Side-chain changes in an antibody Fv against ribosomal protein eL30

The site on Methanosphaera stadtmanae large ribosomal subunit protein eL30 posed a problem of mixed charge. One helix presented arginines beside acidic residues, while a neighbouring helix and loop offered hydrophobic surface, exposed backbone and a lysine.

Target sequence: MDIERGIRVAVDTGKVILGSNKAIQAIKLGNGELAIMAENTPKNVKADIEAYSKLSEMPVYTFEGSSVELGSICGKPFTVSVLIIQEPGDSNILEIKE

Starting Fv: VH: QVQLQESGPGLVKPSETLSLTCTVSGFSISNSLLHWVRQAPGKGLEWLGVIWVGEGTNYNTPFTSRLTISVDTSKNQFSLKLSSVTAADTAVYYCARLGTAYDGHWGQGTLVTVSS VL: EIVLTQSPDFQSVTPKEKVTITCRASQSVYSFLHWYQQKPDQSPKLLIKHADELASGIPSRFSGSGSGTDFTLTINSLEAEDAATYYCQQDLNGIVTFGQGTKLEIK

Here is the predicted structure of the unmutated complex.
């Protein structure tokens, strides 16, 4: 699977939340299908994501790259530490849950 | 059916502001990525910038001091202003939705000539 | 800034021949490289998206390949209507650049 393309197509054609503050709120509410976080996500944010995702049973995938790289593949000029896939659109990104 | 159409003056005097409007039909520009691209006569394509409606803008580096992209969602339009123009700004100007999820949609382009 | 360099700048070609155009990025753009065709006095038209995916309505004689920094557009059996200028374009990180263009002419 081309993960980078999957993320971009989900951002372009689906419903995706970008940013750790919004992502944590979505995880708390169970509002989404998949969380993706950069490997350099700050420890406190990572701990919150892991704790809330276990409670809401939302899968979490660690993207093998920095928040700069994750932001770039999303097509954004800003960094992205965490994103939530709410709807995958035309992407196959939800297949990474397996 | 998706259409983008540029409009504005075809002739602009040096040192003045070039101003164009793109009128969009077939989709709502809310939450859209919308671009301006230009092409000087006989030259290649040059990206000017993008607006992510509701989120912000990003401009090609040479234009950051002169370029403003703005939106009017009530009219389903977005606009380009390029200040302090010179003859080097003479080009065909295109508005476009470059996101490949939609197979790209371009306006027909409008020639703007900068001349005394 | 990500610079895209196309090769060749010009090519004069015979119908039915296979044509290859390359695009090299100054840094990895993953698969976020797209190909456009522009005929005289027309707007650019998307041919290939994400390096290798045909856009809607594009003939199967067009194909794309590559990832990272090295990309190729191929026209397997050139037709007269394929005379045009071809551009690669990248959109990594929300910043767009185009290659300088490759002009194809019919012999």
């Amino acid at each position: 699977m081309d993960i980078e393309r999957g993320i971009r197509v989900a951002v372009d054609t689906g419903k995706v939340i970008l940013g750790s503050n919004k992502a944590i709120q979505a995880i708390k509410l169970g509002n989404g299908e998949l969380a993706i976080m950069a490997e350099n996500t700050p420890k406190n944010v990572k701990a919150d994501i892991e704790a809330y995702s276990k409670l809401s049973e939302m899968p979490v995938y660690t993207f093998e790259g920095s928040s700069v790289e994750l932001g770039s593949i999303c097509g954004k000029p800003f960094t992205v530490s965490v994103l939530i896939i709410q709807e995958p659109g035309d992407s196959n990104i939800l297949e990474i849950k397996e | 059916q998706v259409q983008l159409q540029e409009s504005g003056p075809g002739l602009v005097k040096p040192s003045e502001t070039l101003s164009l409007t793109c009128t969009v039909s077939g989709f709502s520009i809310s939450n859209s990525l919308l671009h301006w691209v230009r092409q000087a006569p006989g030259k290649g394509l040059e990206w000017l910038g993008v607006i992510w409606v509701g989120e912000g803008t990003n401009y090609n580096t040479p234009f950051t001091s002169r370029l403003t992209i703005s939106v009017d969602t009530s009219k389903n339009q977005f606009s380009l202003k390029l200040s302090s123009v010179t003859a080097a700004d003479t080009a065909v100007y295109y508005c476009a939705r470059l996101g490949t999820a939609y197979d790209g949609h371009w306006g027909q382009g409008t020639l703007v000539t900068v001349s005394s | 800034e990500i610079v895209l360099t196309q090769s060749p700048d010009f090519q004069s070609v015979t119908p039915k021949e296979k044509v290859t155009i390359t695009c090299r990025a100054s840094q990895s753009v993953y698969s976020f490289l797209h190909w456009y065709q522009q005929k005289p006095d027309q707007s650019p038209k998307l041919l290939i998206k994400h390096a290798d995916e045909l856009a809607s309505g594009i003939p199967s004689r067009f194909s794309g390949s590559g990832s990272g920094t090295d990309f190729t557009l191929t026209i397997n059996s050139l037709e007269a209507e394929d005379a045009a200028t071809y551009y690669c374009q990248q959109d990594l990180n929300g910043i767009v650049t185009f290659g300088q263009g490759t002009k194809l002419e019919i012999k």

All structures and binding outcomes were computed by a predictive model, not measured. Numbering is sequential along each chain; binder residues are marked VH or VL, and unmarked residues are the target's. Each step modified the reference, the best design so far, and changes were kept only where stated.

The first step combined VL Y30→F, L92→G and N93→F. The tyrosine had hydrogen-bonded to E69, the leucine had touched S72 and I73, and the asparagine S72. The result was a large predicted loss. The E69 bond disappeared, both VL positions 30 and 92 lost I73, and VL G94 lost its backbone bond to G75; any of these may have contributed.

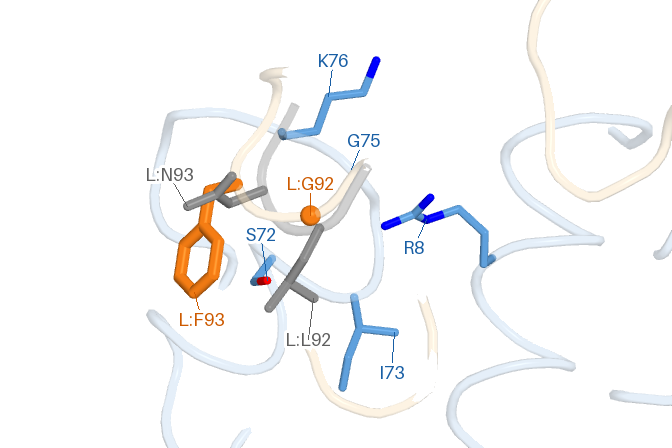
VL N93→F and L92→G near R8, S72 and I73, with old side chains gray, new ones orange and target residues blue. Each close-up shows one of several predicted models, with close polar atoms joined by dashes; the discussion ignores those that don't recur across predictions.

Step 2 made VH A101→Y with VL S31→E and N93→E, replacing residues that contacted D12, D2 and S72, respectively. Predicted binding was sharply reduced. The new residues could not be placed reliably, although repulsion between VL E31 and D2 was plausible.

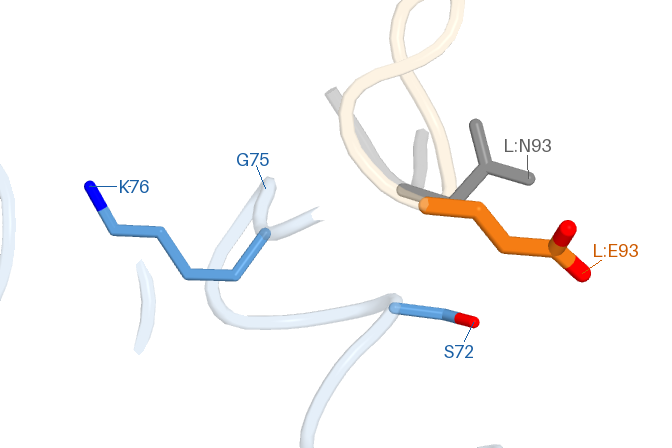
VL N93→E beside S72, G75 and K76.

Step 3 introduced VH G99→R with VL F32→L and N93→G. The glycine had lacked a stable contact, the phenylalanine had covered E4, R5, R8 and I73, and the asparagine had met S72. The variant slightly outperformed the reference in silico and replaced it. VH R99 reached the D12 backbone, perhaps offsetting the smaller footprint of VL L32, while VL G93 preserved the backbone bond to S72.

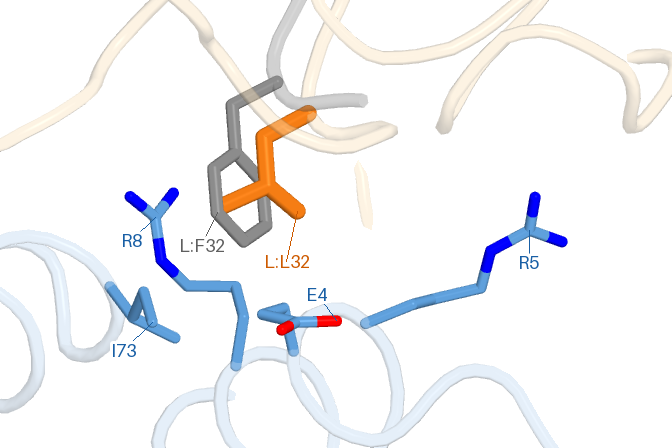
VL F32→L among E4, R5, R8 and I73.

In step 4, VL D91→Y and L92→Y replaced a salt-bridge partner of R8 and a leucine resting on S72. The modelled interaction became much weaker. The resulting geometry was uncertain, but removing the carboxylate that balanced R8 was a likely cost.

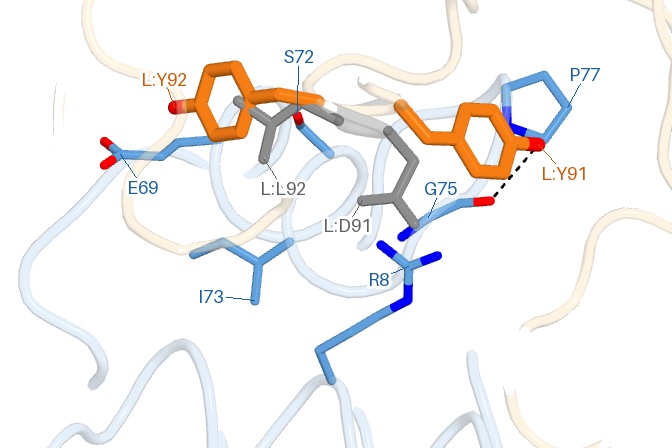
VL D91→Y and L92→Y near R8, S72 and I73.

Step 5 joined VH A101→H to VL D52→Y and L92→E. The alanine had grazed D12 and T13, the aspartate had paired with R5, and the leucine had touched S72. These changes were expected to reduce affinity greatly. No reliable arrangement emerged, leaving loss of the R5 salt bridge only a candidate explanation.

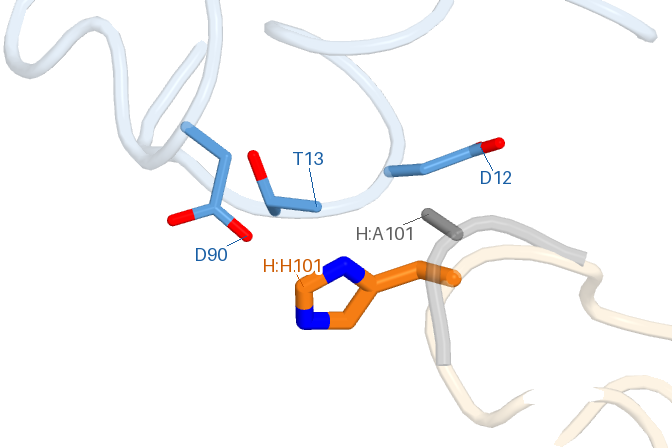
VH A101→H near D12, T13 and D90.

Step 6 tested VH N58→F and A101→G, at positions lightly touching P77 and the D12–T13 pair, respectively. Predicted binding was essentially unchanged. VH F58 found no lasting partner and VH G101 stayed marginal, suggesting that neither carried much of the interface.

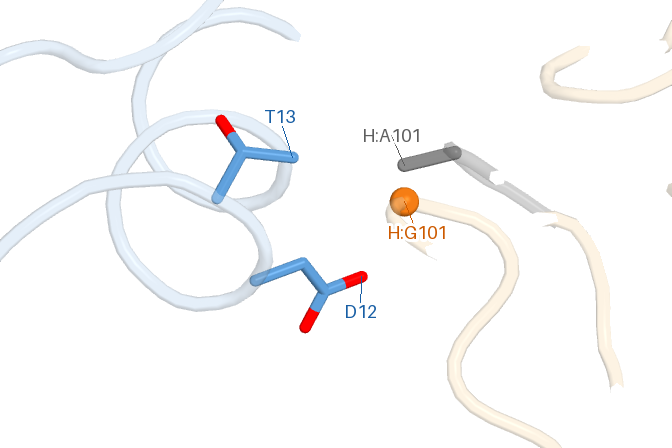
VH A101→G beside D12 and T13.

Step 7 altered CDR-H3 through VH L98→I, T100→G and A101→G; only the alanine had brushed the target, at D12 and T13. A predicted gain made this the reference. VH G100 lay just within reach of R8 and D12, while VL S31 and VL L32 gained contact with R5. Trimming the loop may have let the Fv settle differently against the helix.

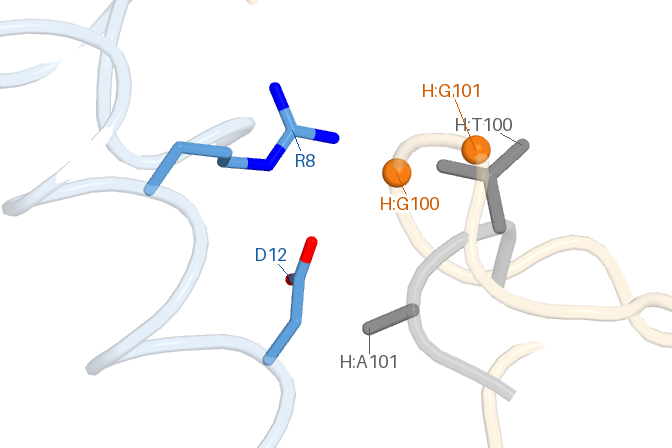
VH T100→G and A101→G near R8 and D12, with the old binder overlaid on the new pose.

Step 8 combined VH G100→F, beside R8 and D12, with VL E53→D and G93→N, whose predecessors bonded to R5 and S72. The variant underperformed in silico. VH F100 lay against R8, and the R5 salt bridge and S72 backbone pairing survived. However, VL S31 and VL L32 lost R5, possibly reflecting a less favorable seating.

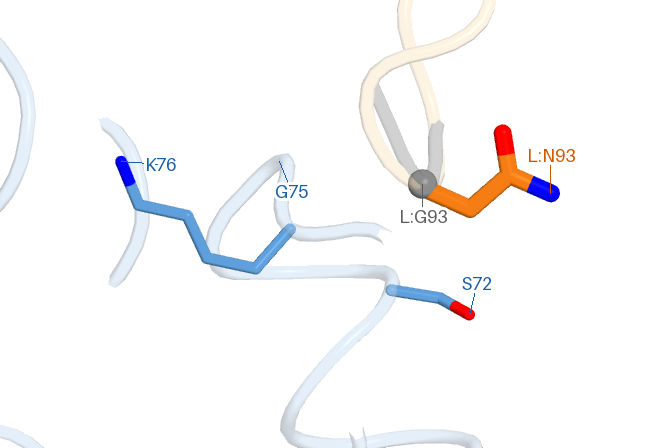
VL G93→N beside S72, G75 and K76.

Step 9 paired VH L33→Q, at a position without stable contact, with VL E53→D, at a salt bridge to R5. Predicted binding improved slightly, and both changes were kept. VH Q33 grazed D12 and VL D53 left R5, while VH E55 formed a salt bridge with K76 that may have compensated.

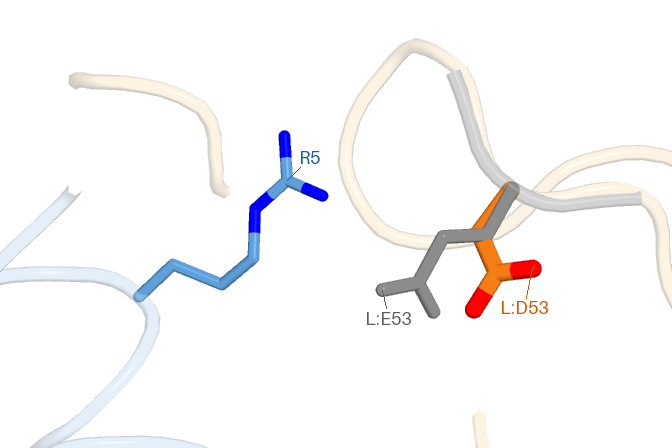
VL E53→D beside R5.

Step 10 made VH W52→Y and R99→G with VL G93→R. The tryptophan had lain against K76 and P77, the arginine against D12, and the glycine had bonded to S72. The modelled interaction weakened. VH Y52 exchanged that packing for a hydrogen bond to the G75 backbone, and VH Y102 lost T13 and D90. VL R93 retained S72, so reduced packing elsewhere was a plausible cause.

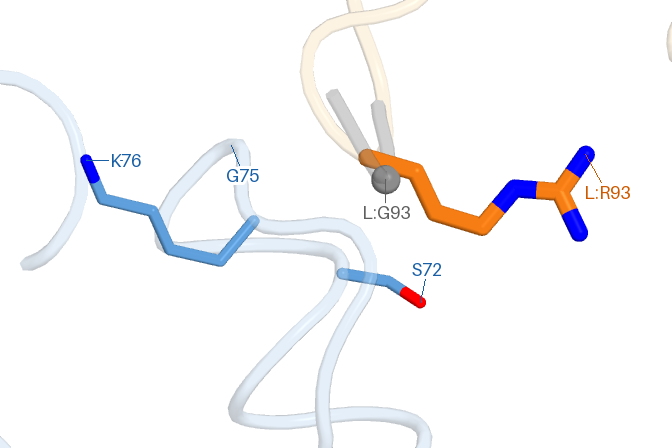
VL G93→R beside S72, G75 and K76.

Step 11 applied the reversions VL L32→F and G93→N, where leucine had touched R5, R8 and I73 and glycine had bonded to S72. Affinity was expected to stay about level. The ring added E4 and the asparagine kept the backbone bond, suggesting that either pair of residues fitted.

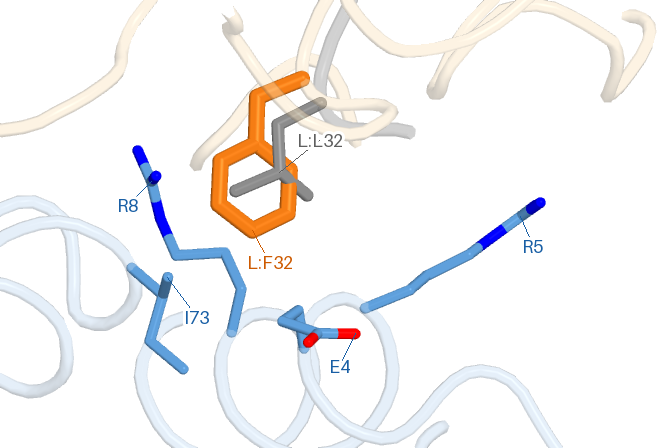
VL L32→F among E4, R5, R8 and I73.

Step 12 repeated VL L32→F and G93→N at those same contacts and added VH G104→D, at a position with no steady partner. Neither gain nor loss was predicted. VH D104 also stayed unengaged, and comparison with step 11 indicated that it was roughly neutral.

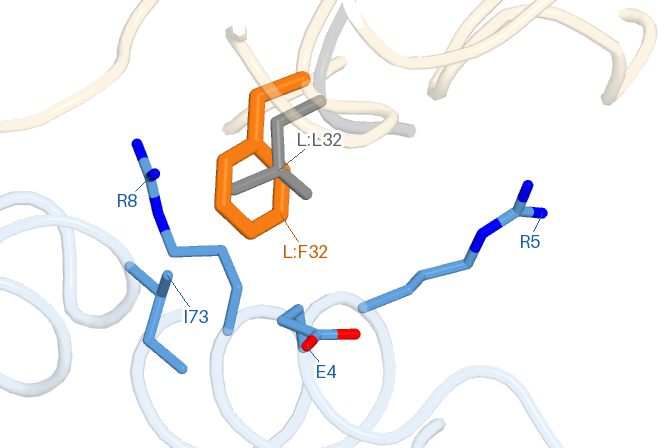
VL L32→F facing E4, R5, R8 and I73.

Step 13 combined VH I98→L and G100→F with VL L32→F. The isoleucine had lacked a partner, the glycine backbone had bonded to D12, and the leucine had covered R5, R8 and I73. The variant roughly matched the reference in silico. VH F100 only skimmed D12, but VH R99 and VH G101 formed new bonds to it, apparently compensating.

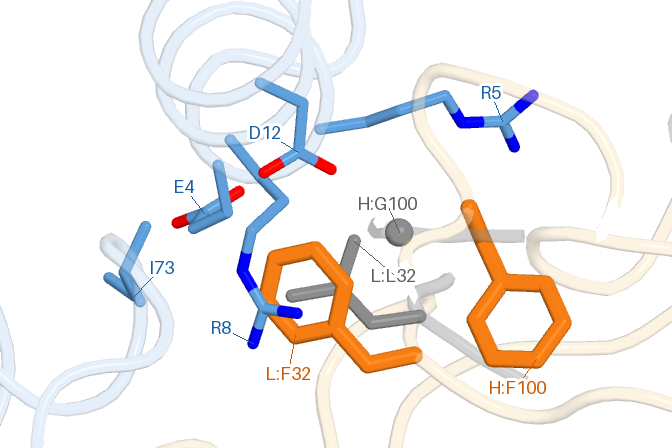
VL L32→F and VH G100→F near R5, R8, D12 and I73.

In step 14, VH E55→Y, VL H50→E and VL D91→Y replaced partners of K76, R5 and R8, respectively. A large predicted loss followed. VL E50 paired with R5 but sat near the like-charged D12, and the tyrosines could not sustain the K76 and R8 salt bridges. Poorer charge matching was the likely cause.

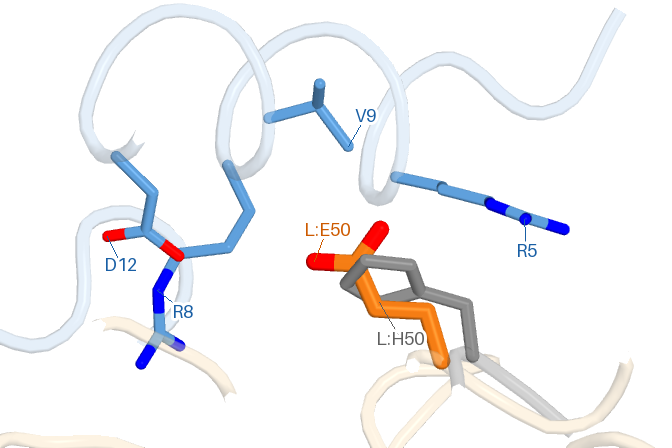
VL H50→E near R5, R8, V9 and D12.

Step 15 introduced VL H50→M and G93→E, at contacts with R5 and S72. Predicted binding was greatly reduced. Both new residues kept those partners and added interactions, so their own contacts did not explain the result. Elsewhere, VL L32 lost I73 and VL G94 lost its G75 bond, which may have mattered more.

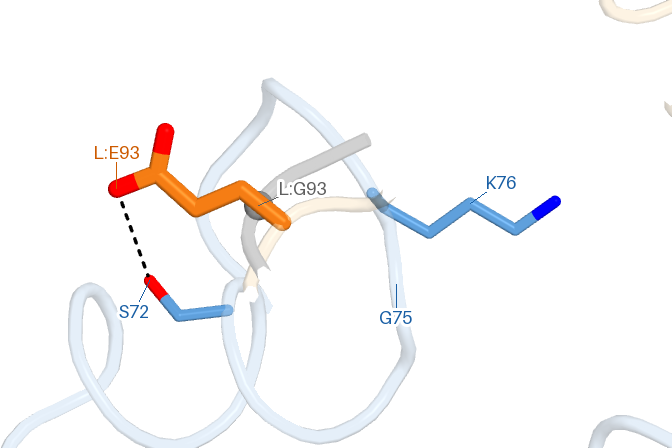
VL G93→E beside S72, G75 and K76.

Step 16 made VH W52→S and Y102→K with VL L32→D. The tryptophan had covered K76 and P77, the tyrosine V9, T13 and D90, and the leucine R5, R8 and I73. The variant underperformed by a wide margin in silico. VL D32 formed a salt bridge with R8, but VH S52 disengaged and VH K102 made only glancing contact. Lost packing probably outweighed the new charge pairing.

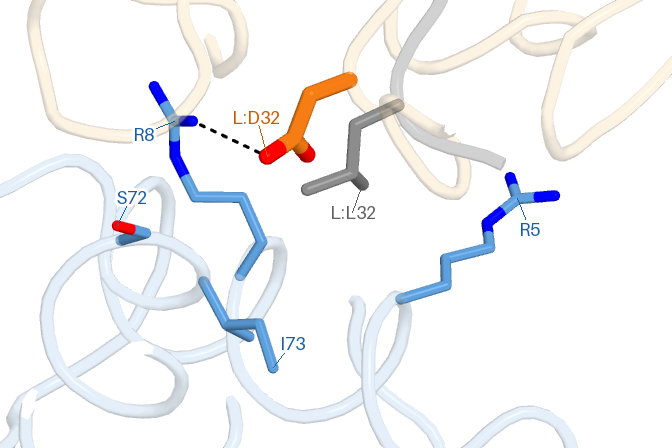
VL L32→D among R5, R8, S72 and I73.

Step 17 combined VH Q33→P and R99→H, both beside D12, with VL D91→E at the R8 salt bridge. The set was expected to reduce affinity. VH H99 hydrogen-bonded to D12, and VL E91 kept the bridge but brought its charge near D12. That repulsion, or reduced packing by VH Y102, may have been responsible.

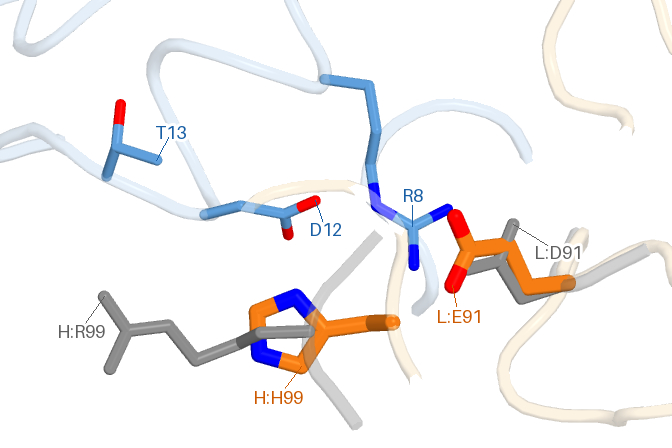
VL D91→E and VH R99→H near R8, D12 and T13.

Step 18 tested VH R99→G and G104→D with VL G93→N; the old residues had contacted D12, no stable partner and S72, respectively. The modelled interaction held about steady. VH G99 left D12 while VL N93 retained S72, suggesting that the arginine was dispensable here.

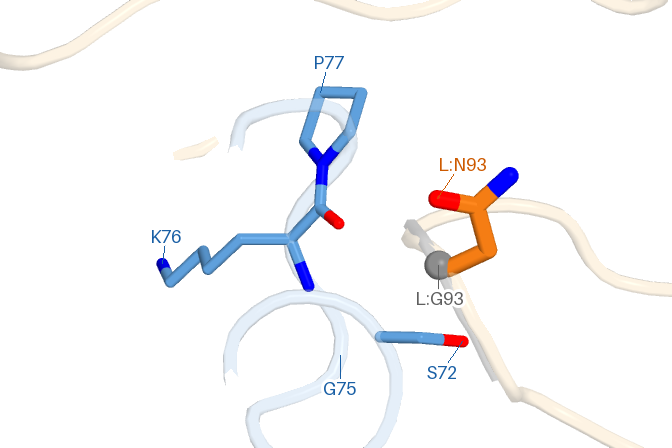
VL G93→N near S72, G75, K76 and P77.

In step 19, VH R99→N and G100→K replaced residues that both contacted D12. Predicted binding was effectively unchanged. The lysine formed a salt bridge with D12 but also approached the positive R8, so attraction and repulsion may have cancelled.

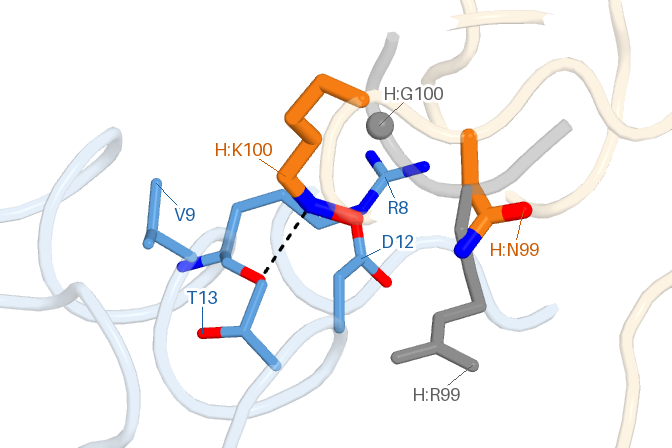
VH G100→K and R99→N near R8, V9, D12 and T13.

The best design came from step 9 and far outperformed the start in silico, with a confidently modelled interface. It carried VH L33→Q, L98→I, G99→R, T100→G and A101→G, and VL F32→L, E53→D and N93→G.

Its sequence: VH: QVQLQESGPGLVKPSETLSLTCTVSGFSISNSQLHWVRQAPGKGLEWLGVIWVGEGTNYNTPFTSRLTISVDTSKNQFSLKLSSVTAADTAVYYCARIRGGYDGHWGQGTLVTVSS VL: EIVLTQSPDFQSVTPKEKVTITCRASQSVYSLLHWYQQKPDQSPKLLIKHADDLASGIPSRFSGSGSGTDFTLTINSLEAEDAATYYCQQDLGGIVTFGQGTKLEIK

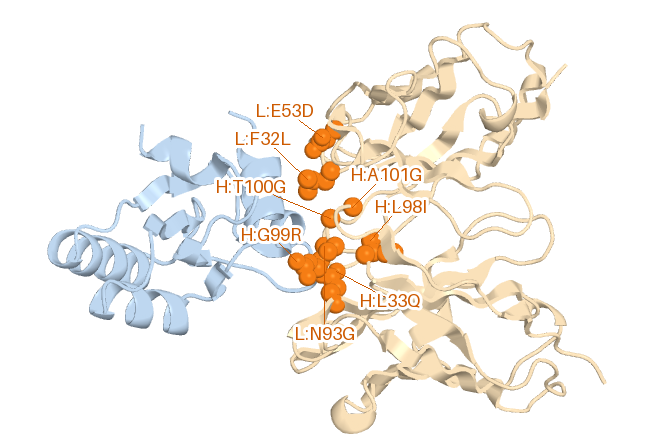
The final complex, with the target pale blue, the binder pale orange and side chains differing from the start as orange spheres.

Because changes came in groups, the preferences at single positions remained inferences. The predictions favored aspartates at VL 91 and VL 52 opposite R8 and R5, histidine at VL 50, tyrosine at VL 30, and leucine or phenylalanine at VL 32 spanning R8 and I73. They also favored aromatic packing by VH W52 against K76 and P77 and by VH Y102 near V9, with VH E55 balancing K76.

Backbone bonds from VL 93 and VL 94 engaged S72 and G75, with glycine or asparagine suiting VL 93. Small residues suited VH 101, whereas VH 99 and VH 100 tolerated variety. The predictions disfavored designs with bulk at VH 101, glutamate at VL 93, replacements for VL D91 or VL L92, added negative charge near D12, or polar substitutes for the main packing residues.